Substitutions in a minibinder against an MXAN-0049 immunity protein

The target was the bacterial Immunity MXAN-0049 protein domain-containing protein, possibly just one domain of it.

Target sequence: MYYVMACSGPVPIAAMDQAPRLPGGPWFTGARIDIQVPQPLQYTLSSTYRGTPKAFYGPGVPLIRNDLVGALREAGVDNFELFDAVLKDPVTGQERHDYKAFNVLGLVAAADMDKSQRAPINLESEMIDVFFDSLVIDASKTQGLLMFRLAQSVNAIIVHERVKQAVEKQGVPGMVFYKPEDWSG

Starting binder sequence: QKKDLKPAAVILKRFKENGIDPEKVLKGDEEQVDLAMKVYLKLIEEFADDKELAAYFDKLNDQNTDPRAVRYLGYKYVKYKDDPEFKKYMQ

Backbone model:
């Protein structure tokens, strides 16, 4: 059983204002990062939309908190790369070093495009990324991976039930696991 | 998912009241996306105590500054603009 992994709290969340921009663009190809990454990567929270920093920020160059990394490893996930990061609060001047920049290895076309409720592939965008109203995962295409990026919606991180259980056991705040049929994005 | 038509319509009505065309937002029109993001972020604060809308905002994305959420709302509009239930919520 697979789920879409997200982080939606604890509310009110702290929004991200600035994240790194790197050669080659956002980290959603599933490929190893082979360029020299300037470390620590710099992330800045919003001065306006204040709250609790999330365990995971997915878009762009993703940012993950150490407790979630630990849960992924406990579940047996090993197909990711970490880079040093610093998370800055521009209002308080506080810097947090308990986060890493996060690259998921594996871009998998595991969506059943015939059974899913989704936008046509040829919507105004040349991107492989389409919008879904409901997702159906073809389990025969997951390659036995516990975690991967969905090729048909590259911001979506798909995880096996074993990962969901490990993250819930760790008690990582704000983590949400959507059944594919209940997920939209 | 027709379940989400009502909360999507609440947000989309506010887009249109502010001169935002959801179809242009879907297409990535820079000015329209910027306006939509401003309205969207204001609505997150405005509806923080509304359980249904707060849950819907959480479902749309995991970062408040990511414009994908407003583009997704544009997609919902284009897909359901002729649906009778959606049209009722948009009134």

Every structure and outcome described here was predicted by computation, not measured.

The first design combined Gln63→Ser and Lys79→His in the binder. Gln63, in helix 4, had rested against target Pro59, and Lys79, in helix 5, had formed a salt bridge with target Asp133. It ranked lower than the start and could not be placed reliably on the target. Serine has less reach and histidine is mostly uncharged, so either may have weakened a contact.

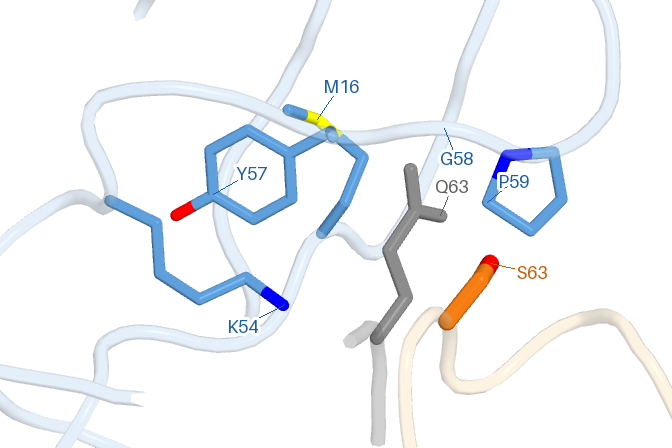
Gln63→Ser near target Gly58 and Pro59, with the old side chain gray, the new one orange and target residues blue. Here and below, any dashes link polar atoms that lie close in one sampled model; some don't hold up in repeat predictions, and the text doesn't count them.

Again from the start came Lys27→Leu, Lys59→Arg, Arg68→Lys and Tyr80→Phe. Binder Arg68 had paired with target Asp129, lain against Phe131 and hydrogen-bonded to Ser153, while the other three made little or no contact. The result was a predicted loss, with no dependable binding mode. Lysine keeps the charge but lacks arginine's flat, multiply bonding head, a plausible but unisolated cause.

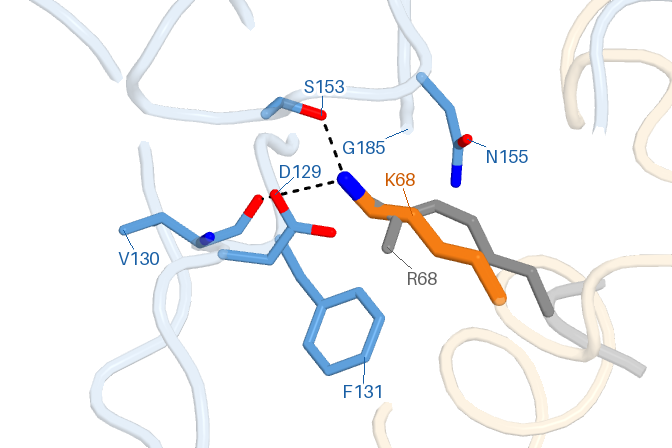
Arg68→Lys beside target Asp129, Phe131 and Ser153.

Glu45→Asp and Arg71→Glu altered a binder residue that grazed target Tyr49 and one that leaned on target Phe131. Predicted affinity was lower, and the placement was uncertain. A negative charge at 71 may be unwelcome, since acidic residues flank Phe131 in the target sequence.

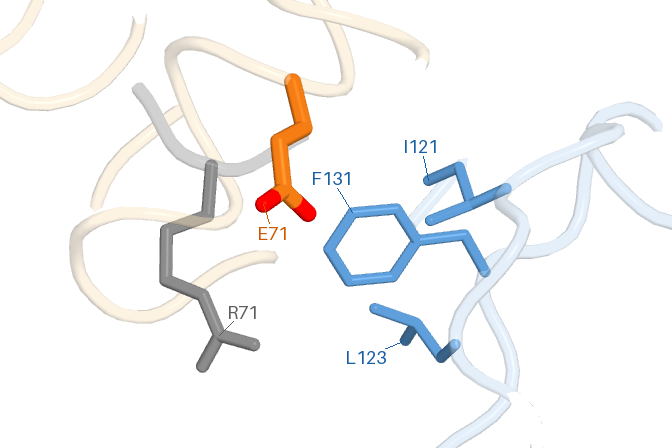
Arg71→Glu with target Ile121, Leu123 and Phe131.

Leu41→Asn in helix 3 was paired with Thr65→Pro in the loop between helices 4 and 5. Neither original residue had a lasting target contact. This design ranked far higher and became the best design so far. Pro65 settled against target Asn155, while Asn41 stayed off the interface. Binder Gln1 also engaged target Asp133, which lost its hydrogen bond from Tyr75 and salt bridge from Lys79. Proline may have stiffened the loop in a useful shape, though Asn41 could have contributed.

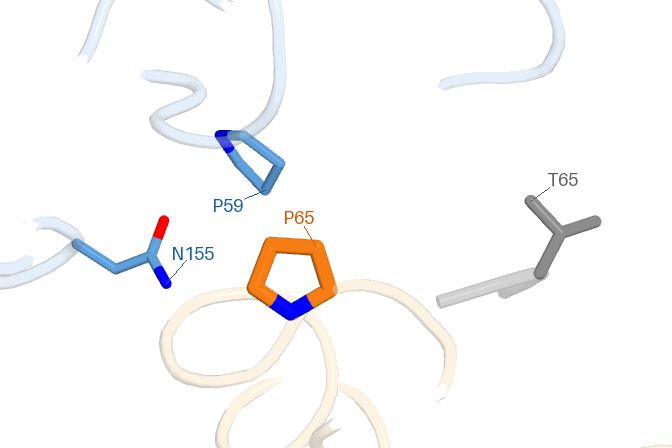
Thr65→Pro by target Pro59 and Asn155, with the old binder superimposed on the new pose.

Onto this went Leu26→Lys, Ala48→Asn, Asp58→Gly and Tyr72→Phe. Leu26 had touched target Phe131, Ala48 had touched Tyr49, and Asp58 had met Ile13 and paired with Lys54. Tyr72 had covered Phe131, Ser184 and Gly185, hydrogen-bonding to Ser184. The set was predicted to diminish binding greatly. Lys26 and Asn48 left the interface, Gly58 lost the salt bridge, and Phe72 kept the packing without the hydrogen bond. Lost nonpolar contact and a helix-loosening glycine were likely costs.

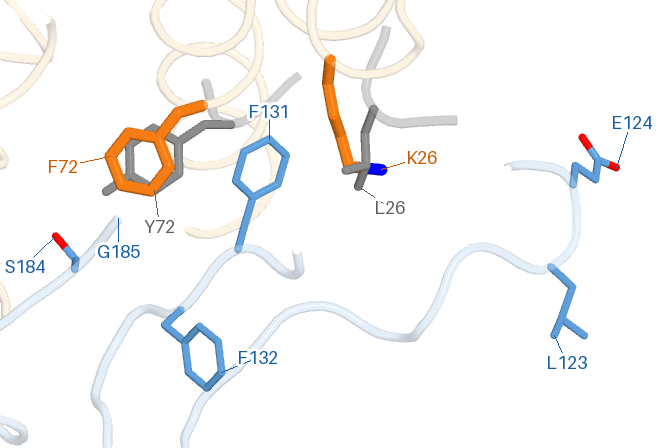
Tyr72→Phe and Leu26→Lys around target Phe131, Ser184 and Gly185.

Lys59→Tyr and Asn61→Ser, both in helix 4, replaced residues that only brushed target Tyr178 and Pro59, respectively. The pair was predicted to boost binding and was carried forward. Binder Tyr59 lay against Tyr178 and hydrogen-bonded to the Ser184 backbone, while Ser61 remained peripheral. Elsewhere, Lys79 regained its salt bridge and Asp62 lost one to target Lys54. The tyrosine's ring and hydroxyl seemed the likelier source of the gain.

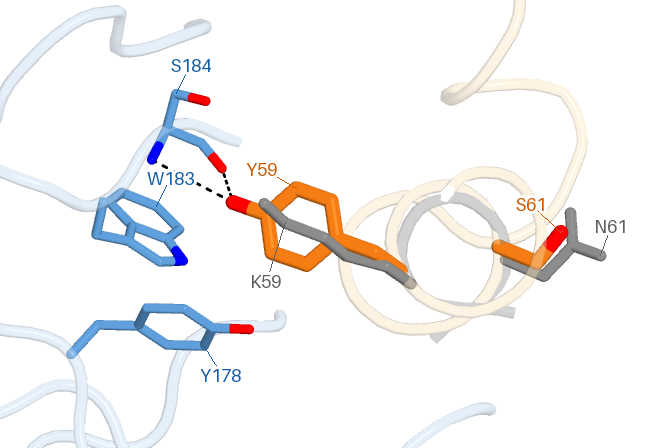
Lys59→Tyr and Asn61→Ser, shown with target Tyr178, Trp183 and Ser184.

Gln1→Asn and Tyr59→Phe came next. Binder Gln1 had hydrogen-bonded to the backbones of target Asp133, Asp182 and Trp183, and Tyr59 to that of Ser184. The design ranked lower than the best design so far. The shorter Asn1 no longer reached Trp183, and Phe59 stayed on Tyr178 but had no hydroxyl for Ser184. Either missing bond might have mattered.

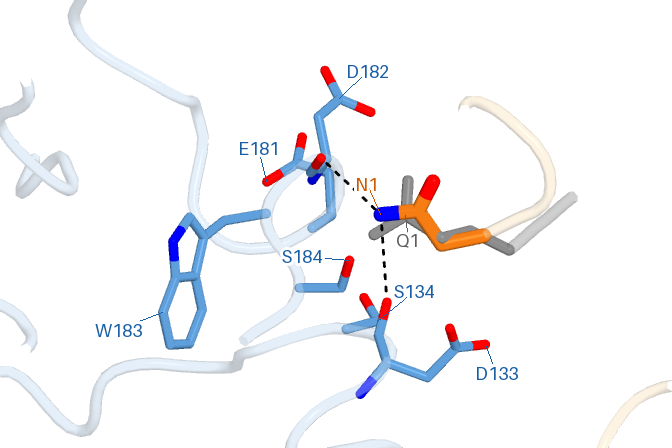
Gln1→Asn near target Asp133, Asp182 and Trp183.

Asp62→Glu lengthened a side chain sitting loosely by target Ala6, Lys54, Gly58 and Pro59. With it, Lys79→Glu reversed a charge that had paired with target Asp133, on a residue also bonded to Gln117. A large predicted loss followed, and no reliable complex emerged. Repulsion between Glu79 and Asp133 was the simplest inference, although Glu62 was not tested alone.

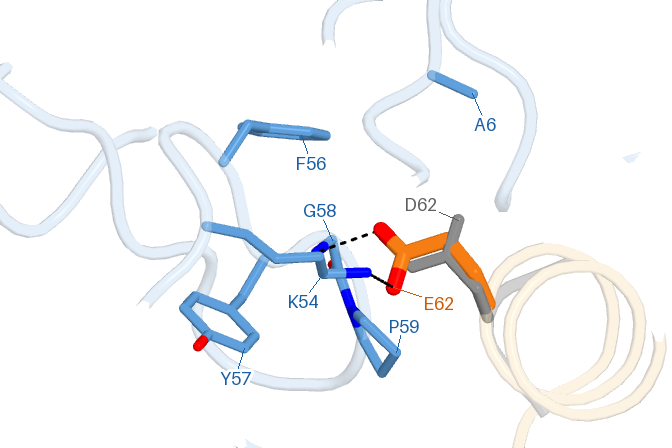
Asp62→Glu among target Ala6, Lys54, Gly58 and Pro59.

Glu45→Asn and Ala48→Ser changed two binder residues at the fringe of target Tyr49. Predicted affinity fell. Asn45 actually gained hydrogen bonding to Tyr49, and Ser48 remained marginal, so the contacts did not explain the result.

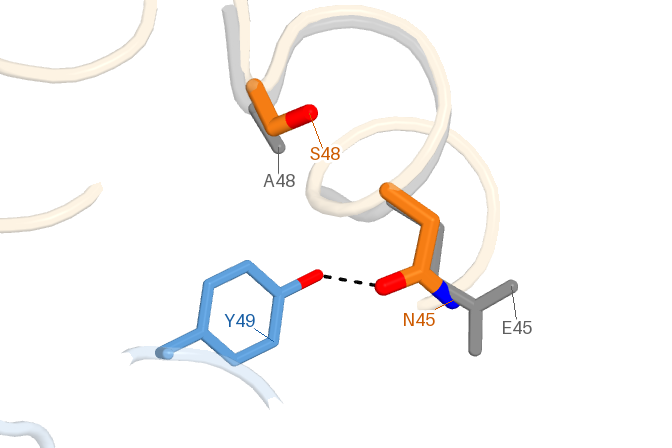
Glu45→Asn and Ala48→Ser next to target Tyr49.

Leu26→Phe and Arg68→Phe brought in aromatic rings. Both original residues had touched target Phe131, and Arg68 had also met Met127, paired with Asp129 and bonded to the Val130 backbone. The combination was predicted to be very damaging. Phe26 added contact with target Ala119, but Phe68 kept only Phe131. Position 68 probably needed arginine's polar head as well as its packing surface.

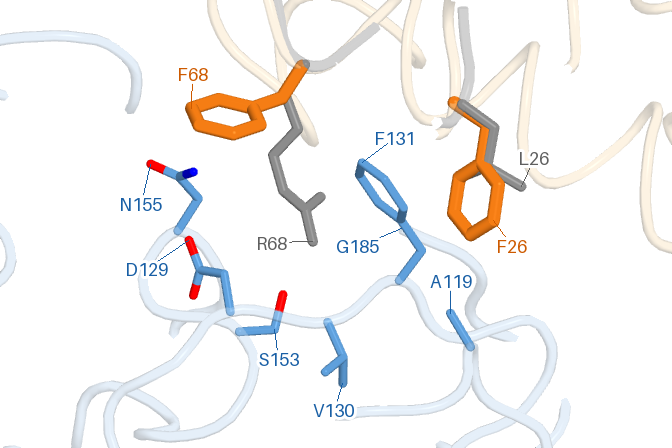
Arg68→Phe and Leu26→Phe with target Ala119, Asp129, Val130 and Phe131.

Another design joined Ala8→Val, Leu26→Tyr, Asp62→Gln and Tyr72→Phe. Ala8 had been off the interface and Asp62 only loosely engaged. Leu26 and Tyr72 had both contacted target Phe131, with Tyr72 also bonding to Ser184. It ranked higher and became the best design so far. Gln62 reached target Cys7, hydrogen-bonding to its backbone and to Ser8. Tyr26 and Phe72 stayed on Phe131, and Val8 made no steady contact. No substitution could be credited individually, but Phe72's presence here suggested it had not been the main problem in the design containing Gly58.

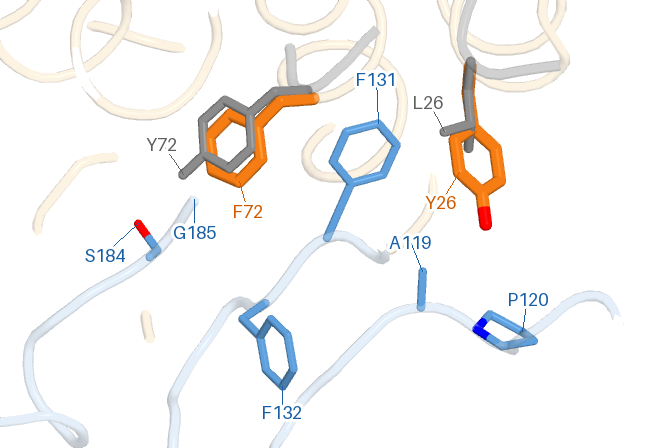
Tyr72→Phe and Leu26→Tyr around target Ala119, Phe131 and Ser184.

From there, Gln1→Ser was combined with the reversions Tyr26→Leu, Tyr59→Lys and Phe72→Tyr. Gln1 had linked target Asp133, Asp182 and Trp183, Tyr59 had met Tyr178, Trp183 and Ser184, and the rings at 26 and 72 had lain on Phe131. This was a predicted loss. Ser1 kept only a bond from its backbone to Asp133, and Lys59 only Tyr178, while Leu26 still touched Phe131. Tyr72 gained hydrogen bonds to target Phe132 and Ser184, but these apparently did not offset the losses.

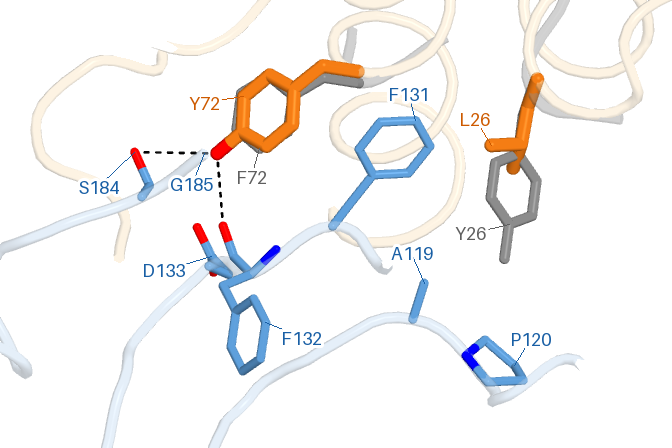
Phe72→Tyr and Tyr26→Leu near target Phe131, Phe132 and Ser184.

Tyr59→Trp enlarged the ring beside target Tyr178, Trp183 and Ser184, and Pro65→Thr removed the proline resting on target Pro59 and Asn155. The design ranked far lower. Trp59 bonded to Tyr178 but lost Trp183 and the Ser184 backbone bond, and Thr65 barely reached its neighbours. This mirrored the gain when proline arrived and supported its importance, though tryptophan's bulk may also have hurt.

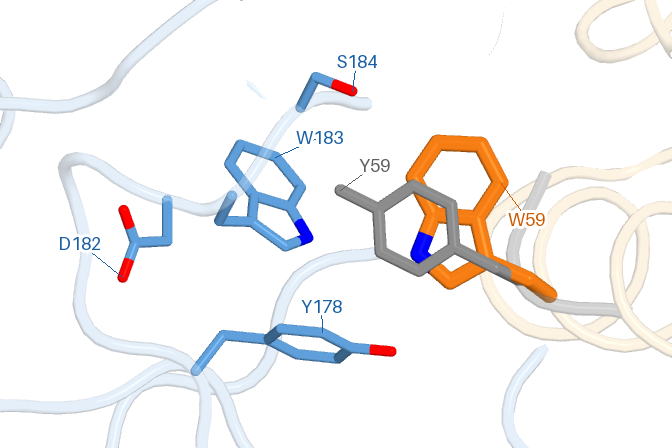
Tyr59→Trp beside target Tyr178, Trp183 and Ser184.

Tyr26→Ala, Gln62→Ser, Gln63→Ile and Lys76→Leu were made together. The originals had contacted, in order, target Phe131, Cys7 and Ser8, Trp183, and Asp133, the last through a salt bridge. Predicted affinity was much lower, and the binder had no well-defined placement. Removing both a ring from Phe131 and a positive charge from beside Asp133 could account for that.

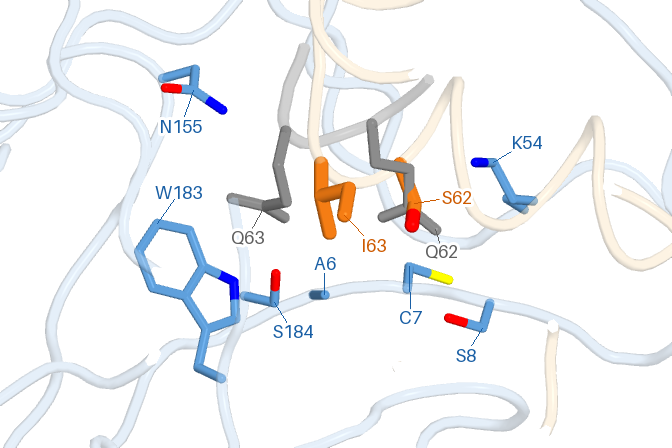
Gln63→Ile and Gln62→Ser with target Cys7, Ser8 and Trp183.

Tyr59→Lys and Gln62→Ser were then tried as a pair, replacing the ring by target Tyr178, Trp183 and Ser184 and the amide bonded to Cys7 and Ser8. They were predicted to be tolerated, ranking about level with the best design so far, which was retained. Lys59 kept only Tyr178, and Ser62 made just glancing contacts. The lost hydrogen bonds therefore seemed dispensable here, shifting suspicion to the other substitutions in earlier losses involving these two.

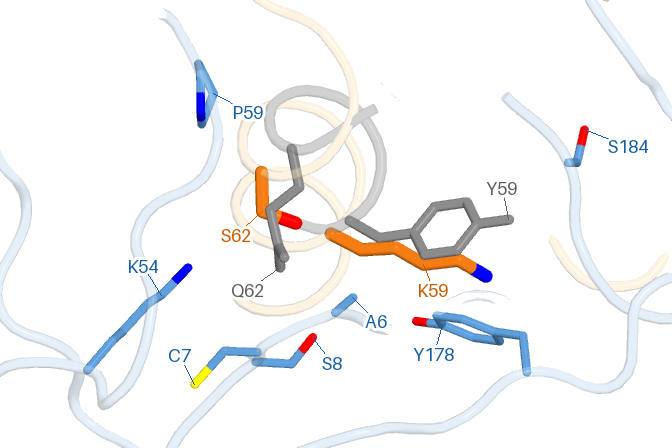
Gln62→Ser and Tyr59→Lys near target Cys7, Ser8 and Tyr178.

Phe72→Arg and Tyr80→Leu replaced the ring covering target Phe131, Ser184 and Gly185 and a tyrosine now hydrogen-bonded to Asp133. The pair was predicted to diminish binding sharply. Arg72 gained a salt bridge to Asp133 and a bond to the Phe132 backbone but left Ser184. Leu80 lost contact, and binder Gln1 shed part of its network. The new charge pair was seemingly a poor exchange for the two rings.

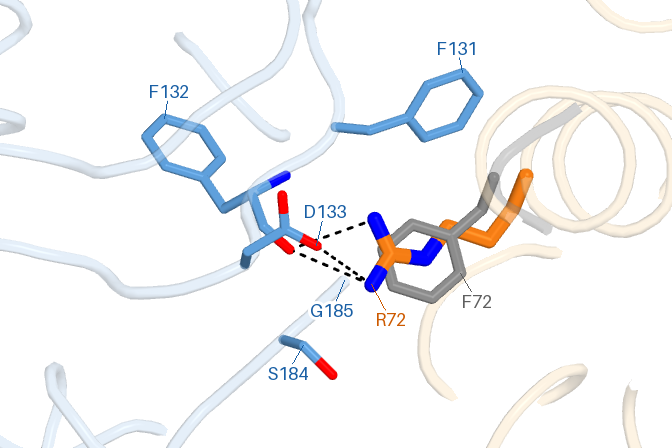
Phe72→Arg among target Phe131, Phe132, Asp133 and Ser184.

Tyr59→Met and Phe72→Met put flexible chains in place of the rings on target Tyr178 and Phe131. The predicted loss was large. Met59 kept its packing without the Ser184 bond, Met72 lost Gly185, and binder Asp58 no longer paired with target Lys54. Since lysine had been tolerated at 59, losing the flat ring at 72 was the likelier cause.

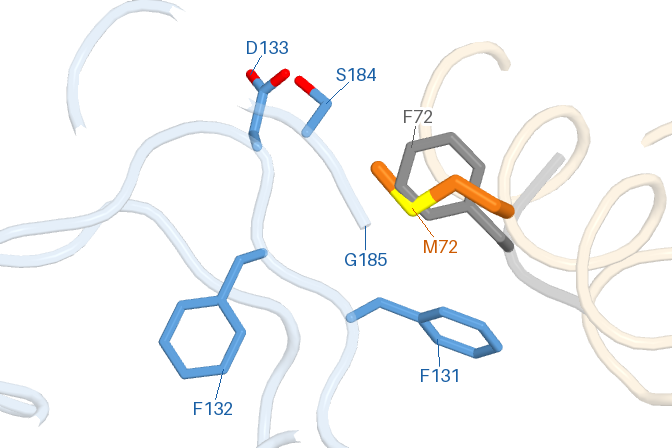
Phe72→Met by target Phe131, Ser184 and Gly185.

Gln62→Leu and Phe72→His changed the amide bonded to target Cys7 and Ser8 and, again, the ring on Phe131. This ranked far lower. Leu62 touched Ala6, Cys7 and Ser8 without hydrogen bonding, His72 kept Phe131 and Gly185 and bonded to Ser184, and Asp58's salt bridge disappeared. Histidine may have been too small and polar, or leucine may have covered backbone groups that needed a polar partner.

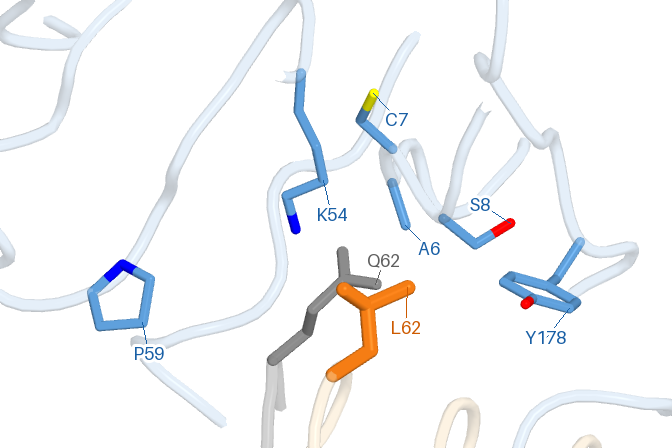
Gln62→Leu against target Ala6, Cys7 and Ser8.

The best design overall carried Ala8→Val, Leu26→Tyr, Leu41→Asn, Lys59→Tyr, Asn61→Ser, Asp62→Gln, Thr65→Pro and Tyr72→Phe. It ranked far higher than the start, with a confidently predicted interface.

Final binder sequence: QKKDLKPVAVILKRFKENGIDPEKVYKGDEEQVDLAMKVYNKLIEEFADDKELAAYFDYLSQQNPDPRAVRFLGYKYVKYKDDPEFKKYMQ

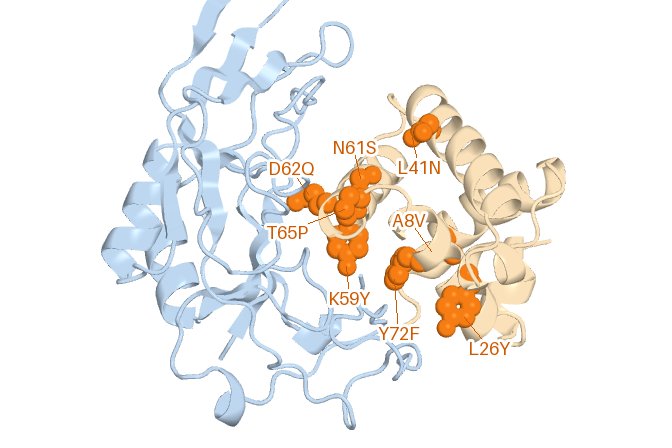
The final complex, with the target pale blue, the binder pale orange and side chains differing from the start as orange spheres.

For this target, the predictions favored surrounding its Phe131 with binder Tyr26, Arg68, Arg71, Phe72 and Tyr75. Position 72 did best with phenylalanine or tyrosine, and 68 with an arginine that also paired with target Asp129. Target Asp133 was best met by Lys76, Lys79 and Tyr80, plus a Gln1 long enough to reach the backbone of target Asp182 and Trp183. Proline at 65, against target Pro59 and Asn155, and aspartate at 58, opposite target Lys54, were also favored. Positions 59 and 62 were more forgiving, accepting tyrosine with glutamine or lysine with serine.

The predictions argued against acidic residues at 71 or 79, small or charged ones at 26, shorter ones at 1, and arginine, methionine or histidine at 72. Extra hydrogen bonds alone did not guarantee a predicted gain. Because every design changed several residues, each of these preferences remains an inference.